Substitutions in a minibinder against a Streptomyces restriction endonuclease

A phenylalanine projects from a loop beside a run of strands in the target, a restriction endonuclease from Streptomyces achromogenes, or possibly one domain of it. A 65-residue helical minibinder was modelled against this surface. All structures and changes in binding described here were computed, and none was measured.

Target sequence: MRVPLKEIDALHHREFEFTVRDLMRRDGFEAERFGGAHDDVCDVRGVDADGRIWVVQCKHKQDGWEGKAIGVEVPQRLNGTAQTVHGARFAVIITNGGFTLSAVERSETYGVHLIDRGRLELWAAEGRALWTVLEGVKPARREIPEEYAGAGPVAG

Starting binder: QSKAESAIRLARALFRFLKKGADKKTLKKLEKLLEKMRKDLKNYEKYAKEYFKIADKARREMEKR

The two are predicted to dock like this:
Amino acid sequence: MRVPLKEIDALHHREFEFTVRDLMRRDGFEAERFGGAHDDVCDVRGVDADGRIWVVQCKHKQDGWEGKAIGVEVPQRLNGTAQTVHGARFAVIITNGGFTLSAVERSETYGVHLIDRGRLELWAAEGRALWTVLEGVKPARREIPEEYAGAGPVAG
Amino acid sequence: QSKAESAIRLARALFRFLKKGADKKTLKKLEKLLEKMRKDLKNYEKYAKEYFKIADKARREMEKR
């Protein structure tokens, strides 16, 4: 299963959550979507082959890379519930856009993993397993202009 | 209820892993919590929260061996 970023950009938010669930299932997780009105912090939950619990928050951007970058409040909220409510070993935020500098720095402090558009391409479009895009690779602080906080650089 | 069924599927997946090495008292407690989730879908969340906390602790203990 491979999903090009252009197809991901065209998805509705709910469809993106199901796509993330299915990509996790492709990688051997037991994964289930929990999104909806009641739990807007954890959209997808999974158990990997080693029995580790994963919680994933999905942040879909209709404008893809040009959408507003994900701010620090998102990792703050996820960090507050992942361990205490879900017993999670890993907490991940996945976007088809980007993250602000403050979101990246705060996530590193919390141990929250970030999958920005670049990592999402490796995972979804190029078919690499989820743990390979997180191993030894920090959330990308690509040479991103300061205006990235509201709009990402043009892909190309 | 759909969320309850999803939680039950994840709990079963984790249980299958834990059967490989978790102690019998822990496995019996997890089975009882899983049964409570199945019998009370409207209130599954409290049982699921306890289930996943106990299961993660058991997994970590298995890793240390």

Binder helix 1 lay across target Phe34 and the strands bearing Glu30, Glu32, Arg45 and Val47, reaching the turn at Asp50 and Gly51. Helix 3 met the target around Arg52 and Ile53. Each variant was compared with the parent sequence, meaning the best design up to that point.

Binder Phe17 to Gly, in helix 1, was predicted to impair binding severely. The ring had rested against target Asp50 and Gly51, and without it no reliable complex emerged. A turn containing glycine leaves backbone exposed, which a flat ring can plausibly cover.

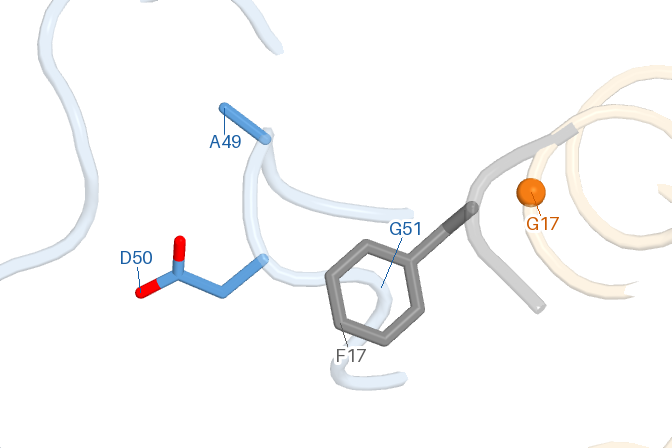
Phe17 to Gly near target Ala49, Asp50 and Gly51, with the old side chain gray, the new one orange and target residues blue. The close-ups each come from a single predicted structure, whose polar contacts are dashed; some don't hold up in repeat predictions, and the text doesn't count them.

Arg9 to Gln, Arg16 to Met and Asp56 to Leu together scored level with the parent sequence, which was kept. The arginines had formed salt bridges with target Glu32 and Glu30, respectively. The binder now sat differently, with Gln9 against target Leu114, Asp116 and Arg119, Met16 against Trp65 and Ala69, and Leu56 free. The tie therefore said little about whether the original site needed those bridges.

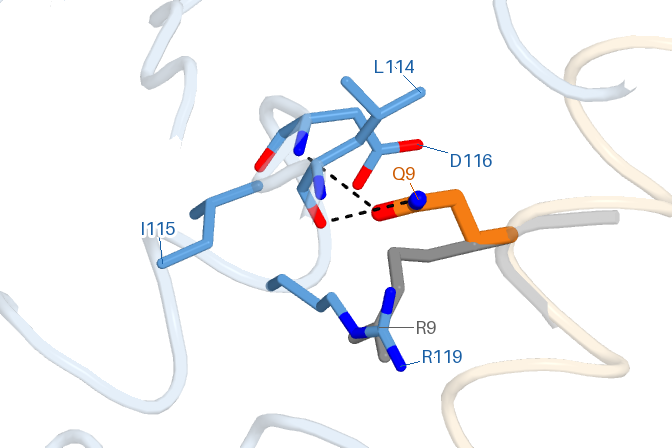
Arg9 to Gln near target Leu114, Ile115, Asp116 and Arg119, with the parent binder superimposed on the variant's pose.

Ser6 to Lys, Leu41 to Lys and Asp56 to Thr were jointly predicted to improve binding, and all were carried forward. In helix 1, Ser6 had hydrogen-bonded to target Glu32 and touched Phe34. The longer lysine lay along Glu32, Arg33 and Phe34 and hydrogen-bonded to the Arg33 backbone. In helix 3, Thr56 packed against target Ile53, which aspartate had only grazed, while loop position 41 stayed out of contact. Either new interaction could have helped, but neither was isolated.

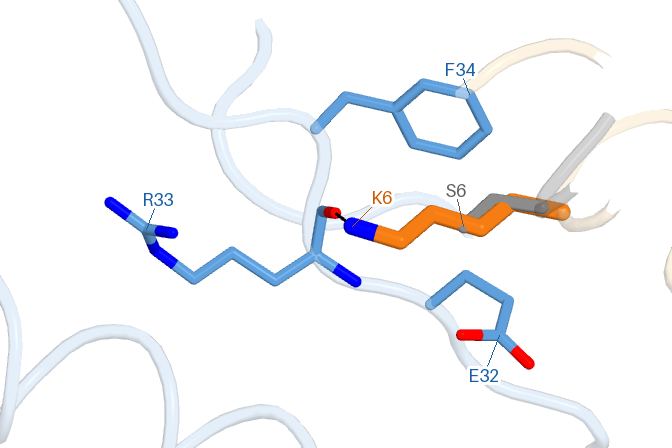
Ser6 to Lys beside target Glu32, Arg33 and Phe34.

Tyr44 to Gln, in helix 3, was predicted to be neutral and was not adopted. The tyrosine had only brushed target Phe34, so losing that contact apparently cost little.

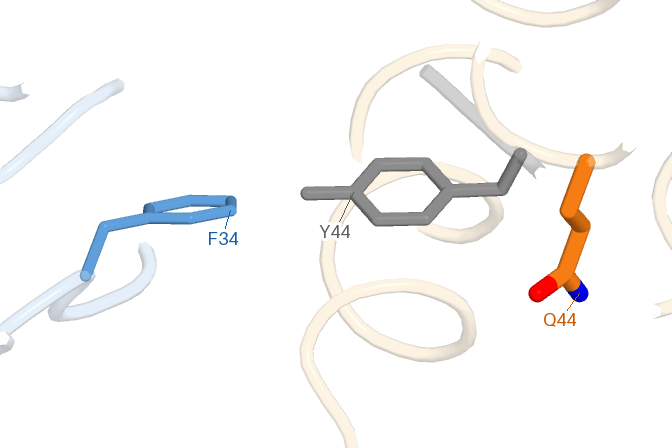
Tyr44 to Gln near target Phe34.

Leu10 to Val was expected to reduce affinity sharply. From the middle of helix 1, leucine had reached target Glu30, Glu32, Phe34, Arg45, Gly46 and Val47. The variant had no dependable binding mode. Valine is also hydrophobic, but it is shorter and less suited to a helix, and probably could not fill the same space.

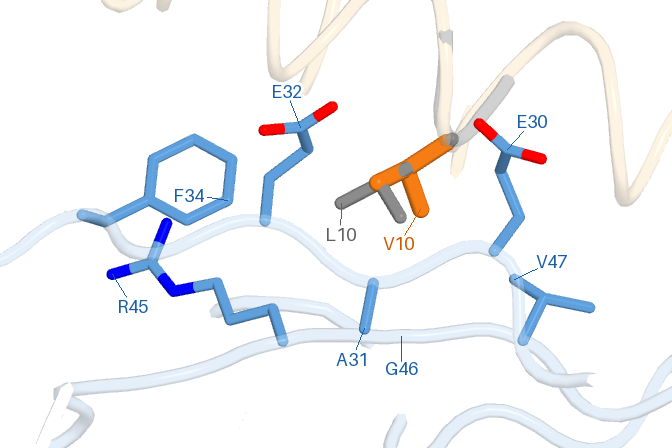
Leu10 to Val among target Glu30, Ala31, Glu32, Phe34, Arg45, Gly46 and Val47.

Leu10 to Asn also scored far below the parent sequence, again without a reliable complex. Asparagine roughly resembles leucine in shape but would bury a polar amide against target Phe34 and Val47. Taken with valine, this suggested a need for both reach and nonpolar character.

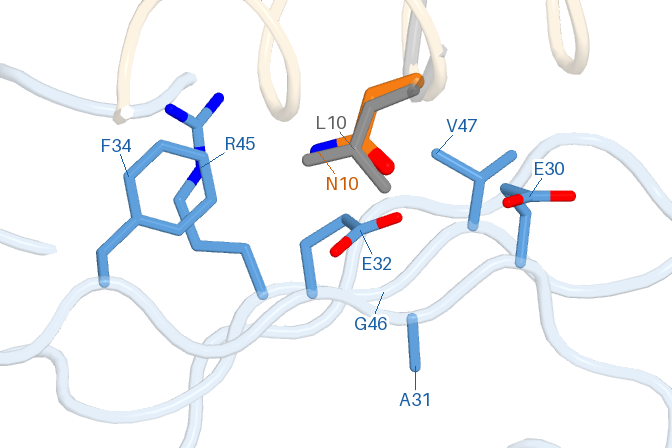
Leu10 to Asn, superimposed on the parent's pose, among target Glu30, Ala31, Glu32, Phe34, Arg45, Gly46 and Val47.

Phe17 to Gly, repeated in the current parent sequence, was predicted to be strongly deleterious. This time a complex was modelled, with Gly17 hardly reaching target Asp50 and Gly51. Binder Arg59 also lost its packing against Gly51 and Arg52. New contacts from binder Leu14 to Val47 and Thr56 to the Gly87 backbone evidently did not replace the ring's coverage of the turn.

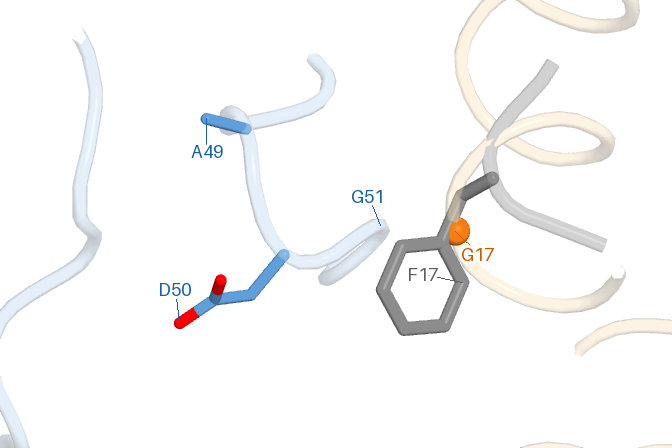
Phe17 to Gly beside target Ala49, Asp50 and Gly51.

Ala7 to Asp, Leu10 to Val and Phe17 to Tyr, all in helix 1, were together expected to reduce affinity greatly. No trustworthy placement was found. Ala7 had only skimmed target Phe34, and Phe17 had covered the turn. Since Val10 alone had been similarly damaging, the aspartate and tyrosine could not be judged.

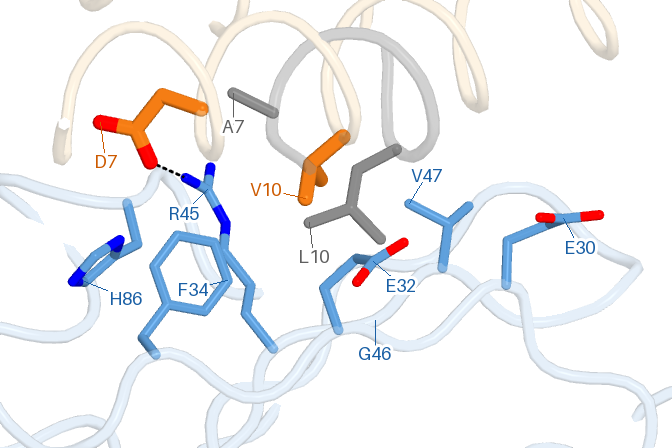
Leu10 to Val and Ala7 to Asp near target Glu30, Glu32, Phe34, Arg45, Gly46, Val47 and His86.

Lys6 to Leu with Glu63 to Arg scored far below the parent sequence. Leucine still touched target Glu32 and Phe34 but could not make lysine's hydrogen bond to the Arg33 backbone. In helix 3, where Glu63 had no stable partner, arginine formed a salt bridge with target Asp50. The binder shifted, and Leu10 lost Gly46 while Ala13 lost Val47. Either a missing anchor or the new attraction might have displaced helix 1.

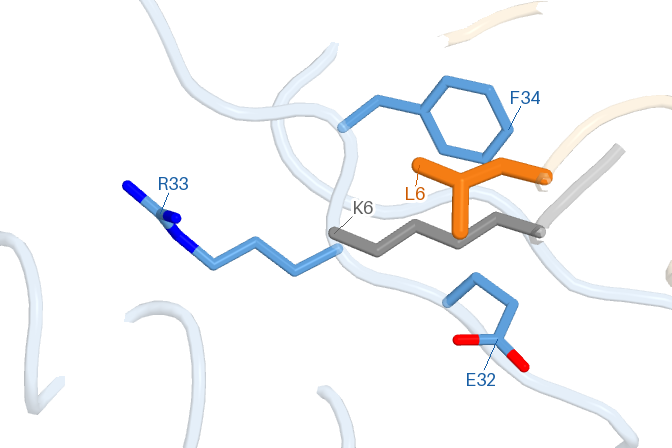
Lys6 to Leu beside target Glu32, Arg33 and Phe34.

For Leu10 to Tyr, Ala13 to Lys and Arg16 to Ala, the prediction was a severe impairment of binding. No reliable complex remained. Leu10 and Ala13 had both fitted against target Glu30 and Val47, so larger side chains may have crowded the strands. Arg16's salt bridge to Glu30 was also removed, and the three effects could not be separated.

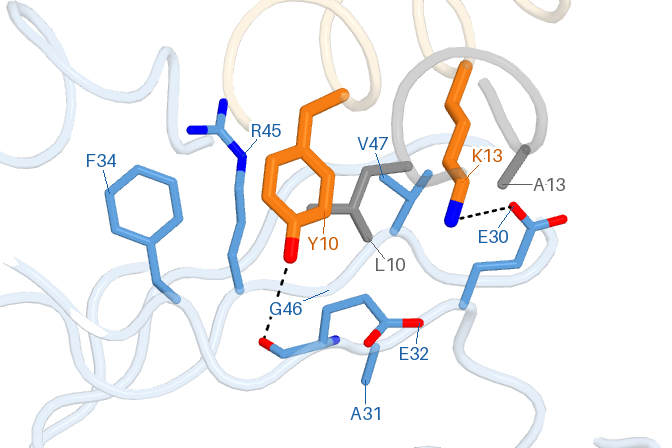
Leu10 to Tyr and Ala13 to Lys near target Glu30, Ala31, Glu32, Phe34, Arg45, Gly46 and Val47.

Lys6 to Pro with Glu63 to Trp was predicted to be highly deleterious. The binder had no dependable position on the target. Proline cannot reproduce lysine's bond to the target Arg33 backbone and tends to distort helices, making it the likelier cause, although a bulky ring at the previously unengaged position 63 may have contributed.

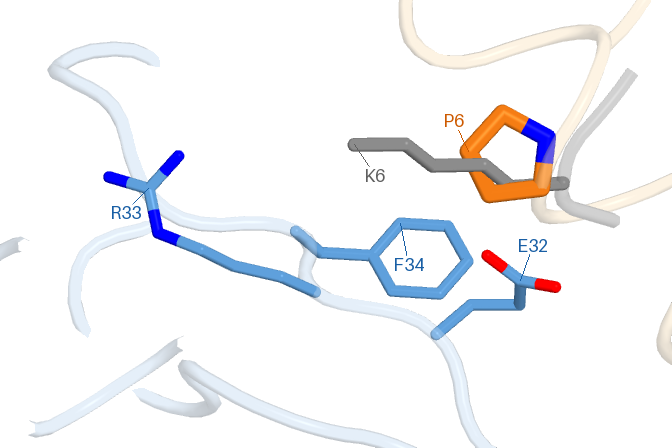
Lys6 to Pro beside target Glu32, Arg33 and Phe34.

Lys29 to Glu with Arg59 to Asn was expected to enhance affinity, and this variant became the parent sequence. Position 29, in helix 2, made no lasting target contact either way. In helix 3, Arg59 had hydrogen-bonded to the backbone of target Asp50 and Gly51 but brought its charge close to Arg52. Asparagine kept those bonds without the repulsion, giving up arginine's packing, and binder Thr56 gained a bond to the Gly87 backbone. Charge relief was a plausible explanation, though binder Lys20 now approached target Arg141 and the substitutions were not tested separately.

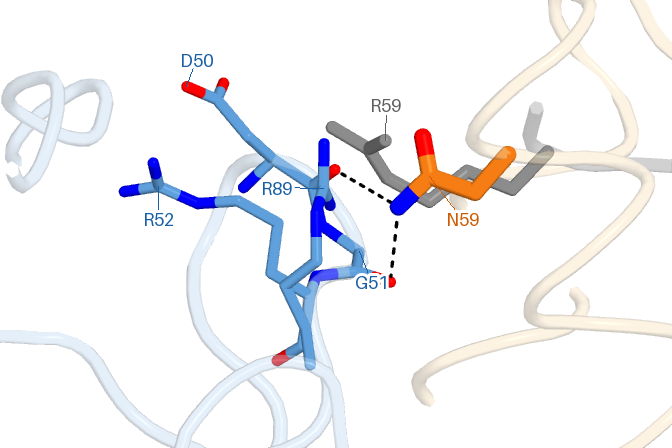
Arg59 to Asn near target Asp50, Gly51, Arg52 and Arg89.

Leu14 to Ala, in helix 1, was predicted to be beneficial and was retained. Leucine had packed against target Val47, Gly51 and Ile53, which alanine scarcely reached. Binder Ala13 regained Val47 and Thr56 met Arg89, while Asn59 lost its bond to Gly51. The smaller side chain may have let the helices settle more comfortably, but the contacts did not fully explain the gain.

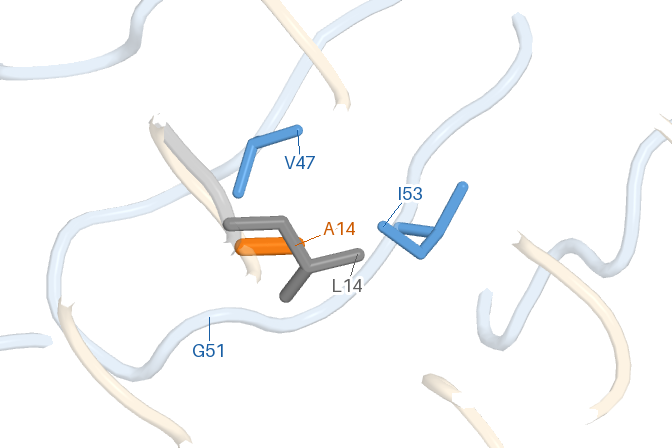
Leu14 to Ala near target Val47, Gly51 and Ile53.

Arg9 to Lys with Arg60 to Leu was expected to leave affinity essentially unchanged and was set aside. Lys9 kept the salt bridge to target Glu32 and added one to Glu30, but approached the positive Arg25. In helix 3, Leu60 preserved packing against target Arg89 while removing a like-charge pairing. Neither apparent advantage yielded a net gain.

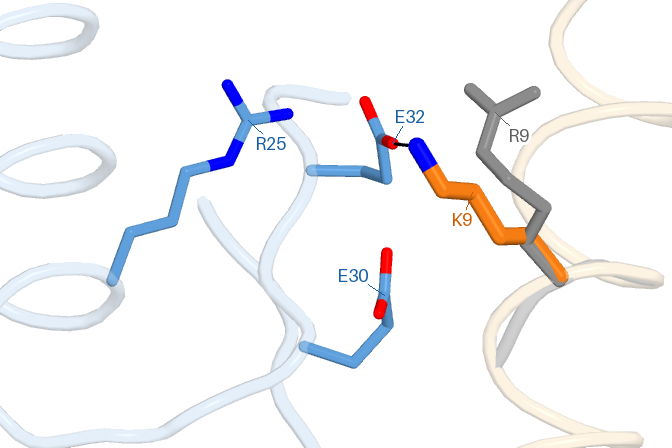
Arg9 to Lys among target Arg25, Glu30 and Glu32.

Ser2 to Thr with Arg9 to Lys scored about the same as the parent sequence, which again stood. Position 2, ahead of helix 1, stayed clear of the target. Lys9 once more paired with target Glu32 while nearing Arg25, suggesting that either basic residue could serve here.

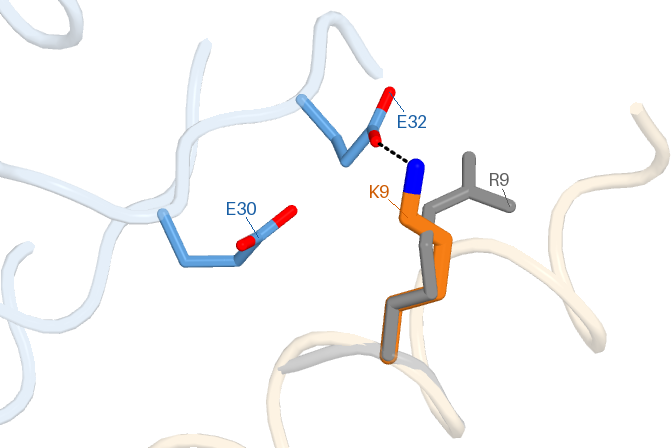
Arg9 to Lys beside target Glu30 and Glu32.

Arg16 to Met, Phe52 to Leu and Arg60 to Trp were collectively predicted to impair binding and were dropped. By now position 16 had no steady partner with either residue. In helix 3, Leu52 kept phenylalanine's contact with target Ile53 and added His86, and Trp60 still lay against Arg89. Binder Leu10 lost Gly46. A poorer fit without the Phe52 ring was possible, but the contacts identified no clear cause.

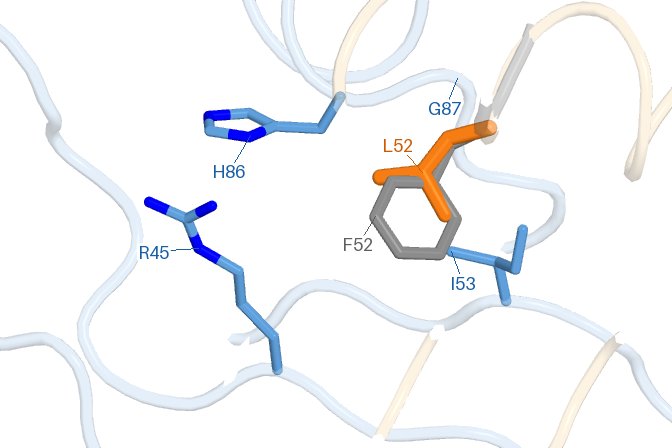
Phe52 to Leu near target Arg45, Ile53, His86 and Gly87.

Tyr44 to Ile with Asn59 to Ile scored below the parent sequence and was not kept. Ile44 lost the faint contact with target Phe34, as glutamine had without penalty. Ile59 touched target Gly51 but gave up the hydrogen bond to the Asp50 backbone. That bond, which both arginine and asparagine had made, seemed the more likely loss to matter.

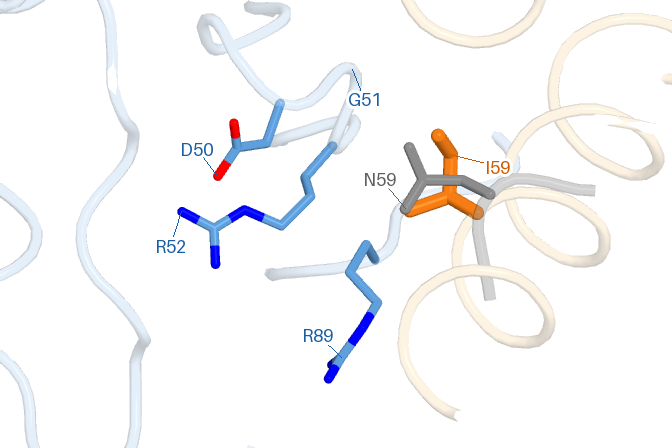
Asn59 to Ile near target Asp50, Gly51, Arg52 and Arg89.

Lys49 to Met with Arg60 to Tyr, both in helix 3, was predicted to be neutral, leaving the parent sequence in place. Methionine packed against target Val85 as lysine had, suggesting that the long chain served with or without a charge. Tyr60 lost both the packing and the repulsion at target Arg89, which may have offset each other.

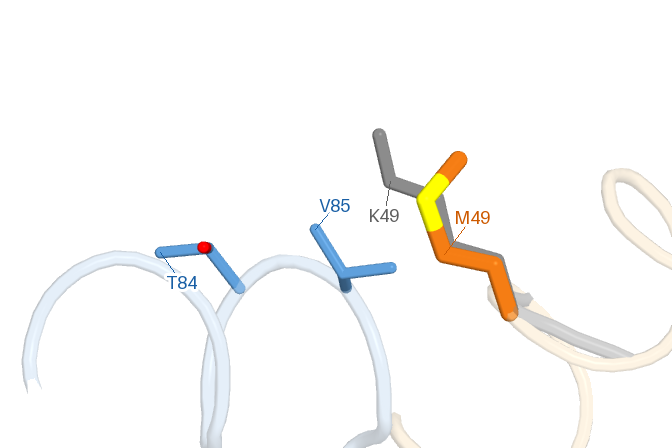
Lys49 to Met beside target Thr84 and Val85.

The best design overall was the Leu14 to Ala variant, which also carried Lys6, Glu29, Lys41, Thr56 and Asn59. It scored far above the starting binder, and its interface was modelled with confidence.

Final binder: QSKAEKAIRLARAAFRFLKKGADKKTLKELEKLLEKMRKDKKNYEKYAKEYFKIATKANREMEKR

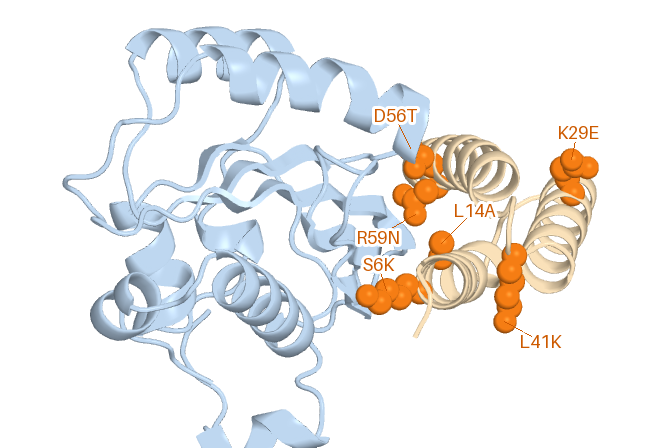
The final complex, with the target pale blue, the binder pale orange and side chains differing from the start as orange spheres.

The predictions favored a binder built around Leu10, filling the space by target Phe34 and Val47, and Phe17, covering the Asp50 and Gly51 turn. These positions had the clearest support from single substitutions, along with position 14, where alanine was preferred to leucine. Evidence from combined substitutions also favored a small residue at 13, lysine at 6 reaching the target Arg33 backbone, and either basic residue at 9 facing Glu32.

On helix 3, the predictions favored Phe52 against target Ile53, Thr56 by Gly87 and an uncharged hydrogen-bond donor at 59 for the Asp50 backbone. Glu63 paired with target Arg89 in the final model, while positions 44, 49 and 60 accepted some variation. The choices to avoid were a shorter or polar residue at 10 and glycine at 17, and, less certainly, bulk at 10 and 13, leucine or proline at 6, and a positive or purely hydrophobic side chain at 59.